# A minibinder against a bacterial DUF1893 domain-containing protein

The target was a bacterial DUF1893 domain-containing protein.

Target sequence: MRHTLELYHGEDLLFCSDGKWLYPLFELEKYLEKPGLEKGDLLVKDKIIGRAAALILVHLGIRNVRAGVLSKPGKDVLLNHGVTYSFEKLVERILCRTEKMLQNEINPEAGYKTINDLIHQNENK

Starting binder sequence: NAELDRLEKYGKENPEKGEELMKMLRKYLEERIKNGEDPSDFEIALHIAGSVISVAAEKYYKAHGRDEEYEKEKEKLKKLVPR

Backbone model:
Amino acid sequence: MRHTLELYHGEDLLFCSDGKWLYPLFELEKYLEKPGLEKGDLLVKDKIIGRAAALILVHLGIRNVRAGVLSKPGKDVLLNHGVTYSFEKLVERILCRTEKMLQNEINPEAGYKTINDLIHQNENK
Amino acid sequence: NAELDRLEKYGKENPEKGEELMKMLRKYLEERIKNGEDPSDFEIALHIAGSVISVAAEKYYKAHGRDEEYEKEKEKLKKLVPR
Repeated sequence: MRHTLELYHGEDLLFCSDGKWLYPLFELEKYLEKPGLEKGDLLVKDKIIGRAAALILVHLGIRNVRAGVLSKPGKDVLLNHGVTYSFEKLVERILCRTEKMLQNEINPEAGYKTINDLIHQNENK
Repeated sequence: NAELDRLEKYGKENPEKGEELMKMLRKYLEERIKNGEDPSDFEIALHIAGSVISVAAEKYYKAHGRDEEYEKEKEKLKKLVPR
């Protein structure tokens, strides 16, 4: 996997990002606003997926995910929401603030809102 | 990433050394950054080793009633990680 996050339809790379933290998921969100795009057939490949990334991906309507590293909290989210997923390595947790911050969050819309609000706080600094 | 793979293995074999392990990982990461490396380039290996080490560290600090010290060390480490 060459980029931090990649979006595929079949073997066709439609979008990619090398952004840090959770920013690639919001770049993906903007890309997915394109009309005529069938989200259910798309595959997202992401190097590192924890709970926050998983909640955001569910919020975005992504149904197929491949992780480099998947945390157990991230896996729980994907499993609970019926997302088809695979991974190179499953780990207990990833090293990020959002893994603990969202440790009790099961609702993708609430998780997305929390992270989106956090991003807007950073922009006002 | 041979050194992070060694740290992962060492952490699996020595979970009782959680405090030492956490500090070893942080110091290792600090040294690589000081030498001009970007943690994003070894992010997968970092998070694999980091998972093993953070679990061991959390268990160690909790067992010794030092939860506040664990949180402080965890924050130092997270400032260096791209996630």

All structures and binding outcomes described here were computed by structure prediction, not measured.

## Along the target's Lys89 to Leu95 stretch

The first mutant combined p.Ser54Tyr and p.Leu77Ala. The binder's Ser54 had hydrogen-bonded through its backbone to target Arg93, and Leu77 had rested against target Leu95. The pair was predicted to diminish binding sharply, and no reliable complex emerged. A bulky ring may have crowded the interface, or alanine may have left Leu95 poorly covered, but the two effects could not be separated.

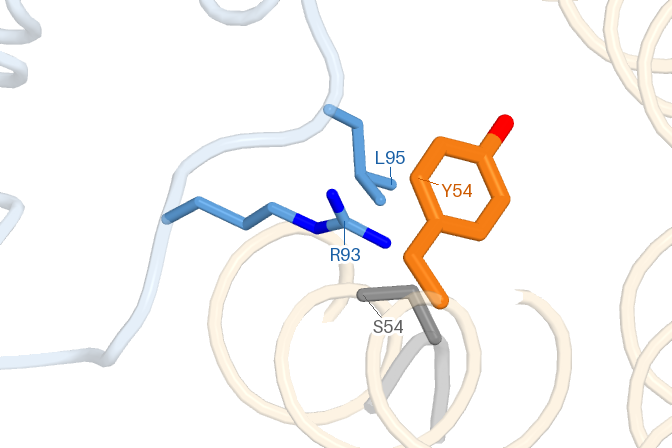
The p.Ser54Tyr edit near target Arg93 and Leu95, with the old side chain gray, the new one orange and target residues blue. Each close-up shows one of several predicted models, with close polar atoms joined by dashes; the text counts only contacts that most of the models share.

Next came p.Ser51Arg, at a serine that lay against target Val91 and hydrogen-bonded to the backbone of Glu92 and Arg93. Predicted binding fell steeply, and the binder could not be placed with confidence. A site so close to the target's main chain probably had no room for arginine.

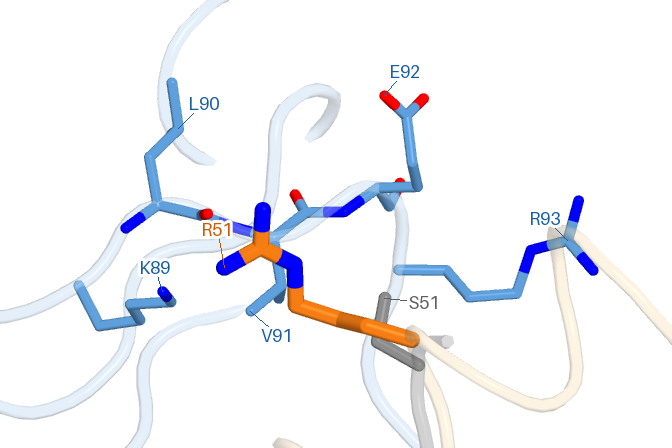
The p.Ser51Arg mutant laid onto the earlier pose, with target Lys89 through Arg93.

The edits p.Ile48Glu and p.Gly50Ala came together. The binder's Ile48 had touched target Val69 and Lys89, while Gly50 only grazed Leu95. This mutant was predicted to diminish binding. Glu48 kept Lys89 but lost Val69, and although Ala50 reached Leu95, the binder's His47 let go of it. Either a charge in a greasy site or crowding beside Leu95 could have been responsible.

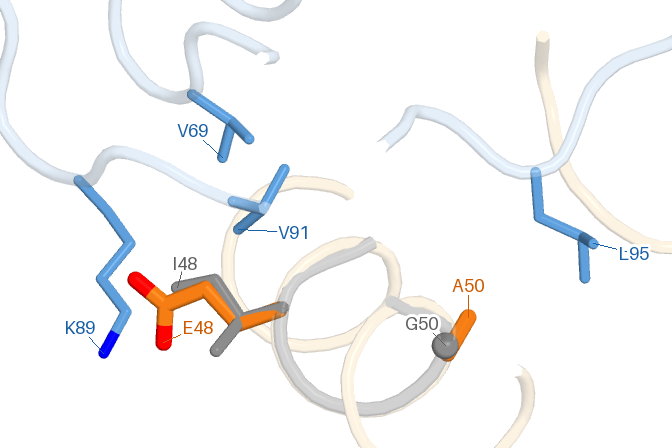
The p.Ile48Glu and p.Gly50Ala edits with target Val69, Lys89, Val91 and Leu95.

## The binder's tail and helices 3 and 4

At the binder's C-terminus, p.Arg83Leu replaced a residue that formed a salt bridge with target Asp46 and leaned on target Ile48. The model predicted diminished binding. Leu83 settled elsewhere, against target Leu118 and Ile119, with a backbone hydrogen bond to Thr98, while the binder's Lys78 lost its bond to the target Cys96 backbone. The new hydrophobic contacts apparently did not repay what was given up.

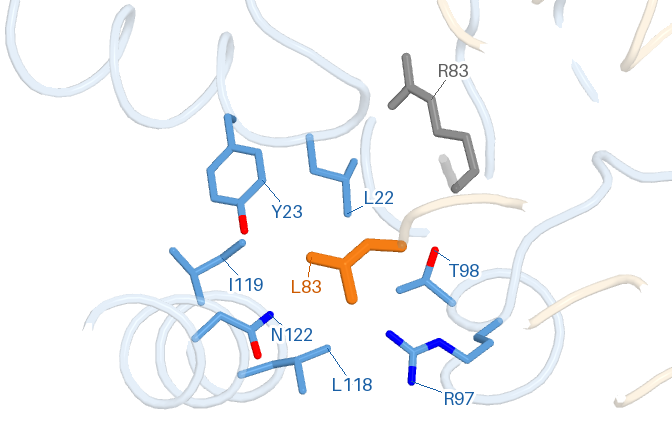
The p.Arg83Leu edit, with the old binder laid onto the new pose, near target Thr98, Leu118 and Ile119.

In helix 3, p.Glu58Tyr changed a glutamate that paired with target Arg93. It was predicted to diminish binding greatly, leaving no trustworthy pose. A neutral ring could not supply the countercharge that this arginine seemed to need.

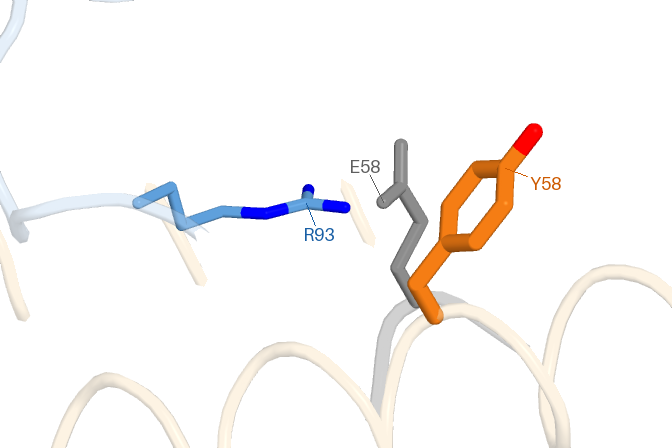
The p.Glu58Tyr edit beside target Arg93.

Earlier in that helix, p.Glu43Gly removed a side chain that had lain against target Ile48. A large loss of binding was predicted, and the docking became uncertain. Besides giving up the contact, glycine may have loosened the helix that carried much of the interface.

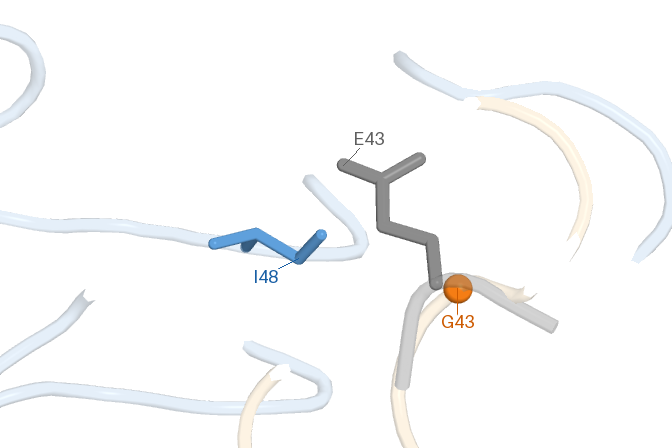
The p.Glu43Gly edit beside target Ile48.

In helix 4, p.Leu77Ile swapped the leucine resting on target Leu95 for its isomer. Predicted binding was essentially unchanged, and the parent sequence was kept. Ile77 only brushed Leu95, while the binder's Pro82 gained contact with target Lys20. The position seemed to tolerate a different hydrophobic shape of the same size.

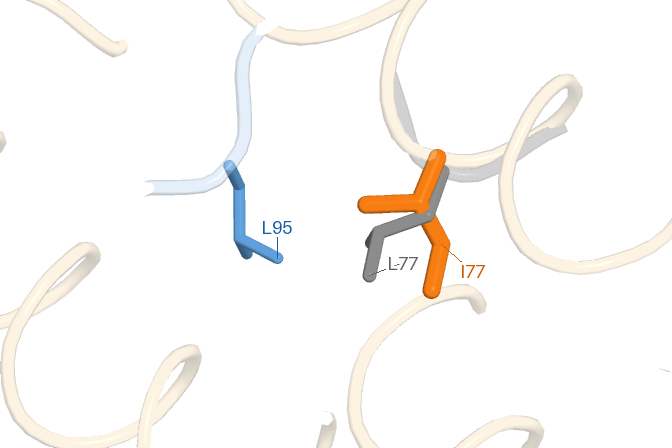
The p.Leu77Ile edit beside target Leu95.

The following mutant, p.Ser40Val, altered a serine that hydrogen-bonded to target Lys20. This was predicted to diminish binding severely, with no dependable placement of the binder. Valine lacked the hydroxyl, and its branched side chain may also have fitted poorly near the start of helix 3.

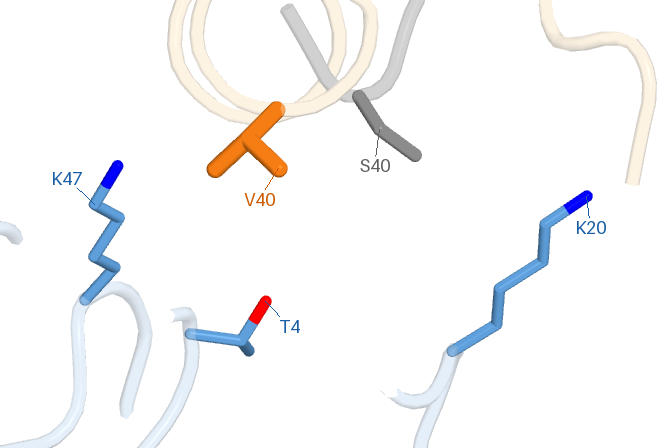
The p.Ser40Val edit with target Thr4, Lys20 and Lys47.

## Around the target's Arg93 and Lys100

One mutant joined p.Ser54Glu with p.Lys74Leu. Ser54 had offered target Arg93 only a backbone hydrogen bond, and the binder's Lys74 had sat near the like charge of target Lys100. Together they were predicted to boost binding, and this mutant became the parent sequence. Glu54 formed a salt bridge with Arg93 and lay against both it and Leu95, while Leu74 skimmed Leu95. Adding an attraction and removing a repulsion both made sense on this basic surface, though neither edit could be credited alone.

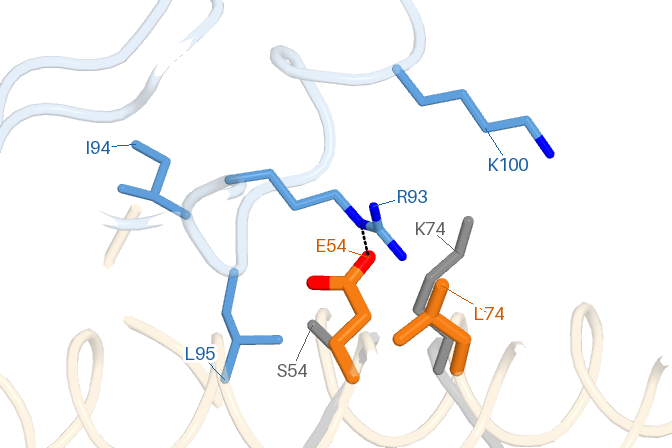
The p.Ser54Glu and p.Lys74Leu edits with target Arg93, Ile94, Leu95 and Lys100.

On this new parent sequence, p.Ile48Tyr was paired with p.Val55Tyr. The binder's Ile48 had contacted target Val69 and Lys89, and Val55 had contacted Glu92. The prediction was for greatly diminished binding. Tyr48 kept its partners and added Val91, but Tyr55 left Glu92 and scarcely reached Arg93. The binder's Ser51 also lost its hydrogen bond to the Glu92 backbone, suggesting that one or both rings had pushed helix 3 out of position.

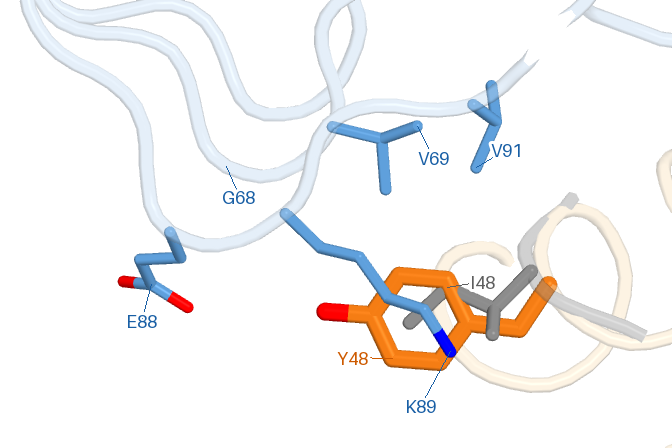
The p.Ile48Tyr edit with target Val69, Lys89 and Val91.

The edit p.Glu54Lys reversed the charge of the residue that bridged to target Arg93 and touched Leu95. It was predicted to diminish binding drastically, and no convincing complex formed. Lysine would have faced the arginine with a like charge, which supported the value of an acid here without showing how much of the earlier gain it had supplied.

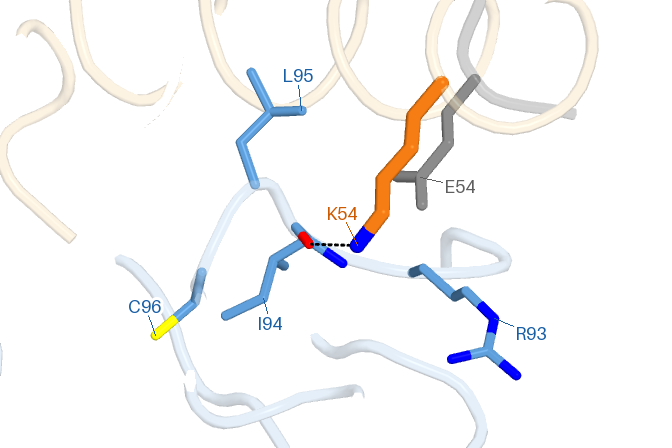
The p.Glu54Lys edit with target Arg93 through Cys96.

## The margins of the interface

The binder's Leu46, changed by p.Leu46Arg, had made only glancing contact with target Leu95. Modelled binding dropped heavily, and the pose became unreliable. So slight a contact did not explain this result; the leucine may instead have supported the binder's own fold.

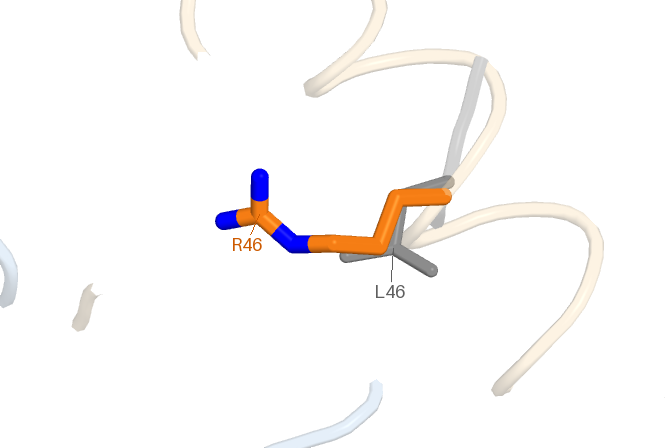
The p.Leu46Arg edit, with no target residue close enough to be drawn.

In the tail, p.Pro82Gln replaced a proline whose backbone hydrogen-bonded to that of target Trp21. This edit was predicted to diminish binding strongly, with no well-defined complex. Glutamine could in principle have made the same bond, so proline's contribution was perhaps to hold the tail in a suitable shape.

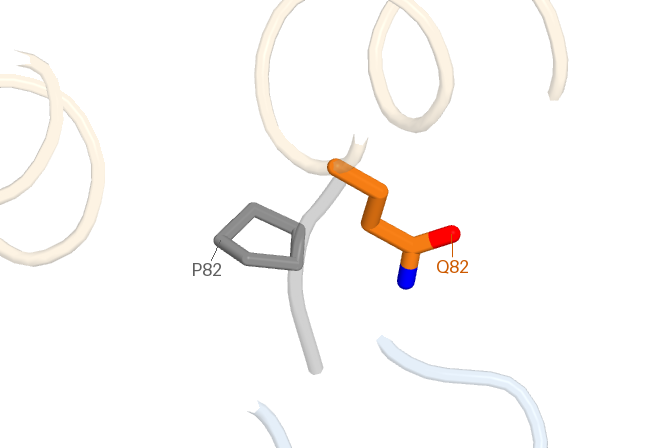
The p.Pro82Gln edit, with no target residue near enough to be shown.

## Around the target's Leu95

With p.His47Gln, the edit fell on a histidine that touched target Ile48, Ile94 and Leu95 and hydrogen-bonded to the Leu95 backbone. A boost in binding was predicted, and the mutant became the parent sequence. Gln47 kept all these contacts, and the binder's Arg83 gained contact with target Cys96 and a backbone bond to Arg97. Meanwhile, the binder lost the Ser40 bond to target Lys20 and the contacts of Glu75 and Lys78 with target Arg97. The flexible amide may have fitted better than the ring, but the contacts did not clearly explain the gain.

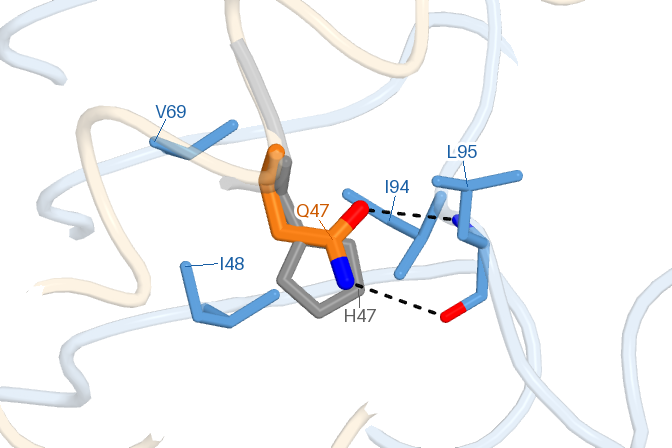
The p.His47Gln edit with target Ile48, Val69, Ile94 and Leu95.

The edits p.Gly50Val and p.Glu71Met were then made together. Gly50 had lain at the fringe of target Leu95, and Glu71 had formed a salt bridge with target Lys100. The combination was predicted to diminish binding. Met71 hardly reached Lys100, and Val50 pressed against Leu95, which gained contact with the binder's Leu74 and Lys78 but lost Gln47 and Glu54. As with alanine, a side chain at position 50 may have displaced useful neighbors, though the lost salt bridge was an equally plausible cause.

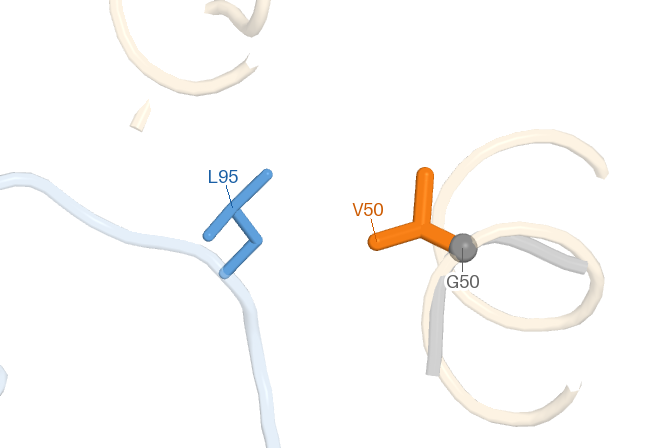
The p.Gly50Val edit beside target Leu95.

In helix 4, p.Lys78Phe replaced a lysine that touched target Cys96 and hydrogen-bonded to its backbone. It was predicted to boost binding and was carried forward. Phe78 spread across target Leu95, Cys96 and Arg97, and the binder's Glu75 regained its salt bridge with Arg97, although Arg83 lost its backbone bond there. Broad ring contact, with one less positive charge near the arginine, probably outweighed the lost hydrogen bonds.

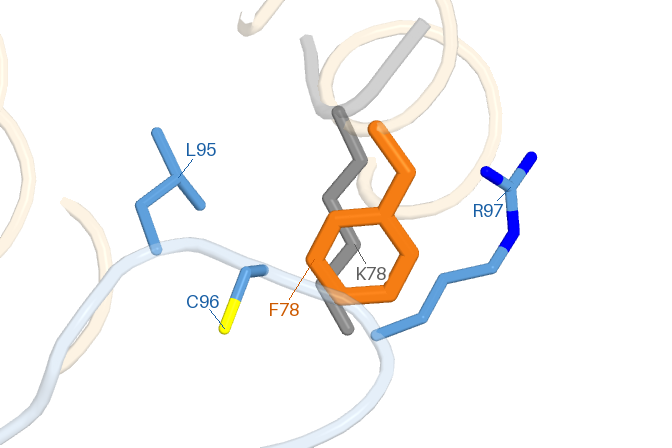
The p.Lys78Phe edit with target Leu95, Cys96 and Arg97.

## The complex as a whole

The best design carried p.His47Gln, p.Ser54Glu, p.Lys74Leu and p.Lys78Phe. It was predicted to bind far better than the starting binder, with a confidently modelled interface.

Final binder sequence: NAELDRLEKYGKENPEKGEELMKMLRKYLEERIKNGEDPSDFEIALQIAGSVIEVAAEKYYKAHGRDEEYEKELEKLFKLVPR

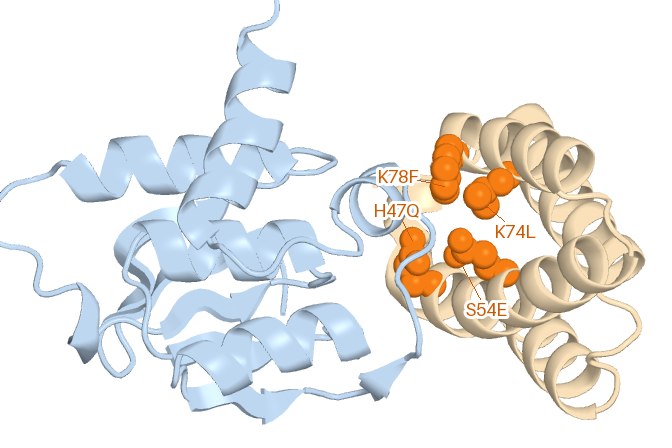
The final complex, with the target pale blue, the binder pale orange and side chains that differ from the start as orange spheres.

## What the target asked of a binder

The predictions favored acids opposite the target's basic residues: binder Glu54 and Glu58 at Arg93, with Glu71 at Lys100 and Glu75 at Arg97 also pairing in the final model. They favored hydrophobic cover around target Leu95, from leucine or isoleucine at binder position 77 and phenylalanine at 78. The target's exposed backbone was best met by a small polar Ser51 and by Gln47. The binder's Ser40, Glu43, Leu46, Pro82 and Arg83 were each better kept than given the one substitute tried.

The predictions argued against positive charge near target Arg93, a long side chain at binder position 51 and glycine at 43. Less certainly, since those edits came in pairs, they disfavored tyrosine at 48, 54 or 55, glutamate at 48, alanine at 77 and any enlargement of Gly50. Extra contacts tended not to help when they came at the cost of hydrogen bonds between helix 3 and the target's backbone.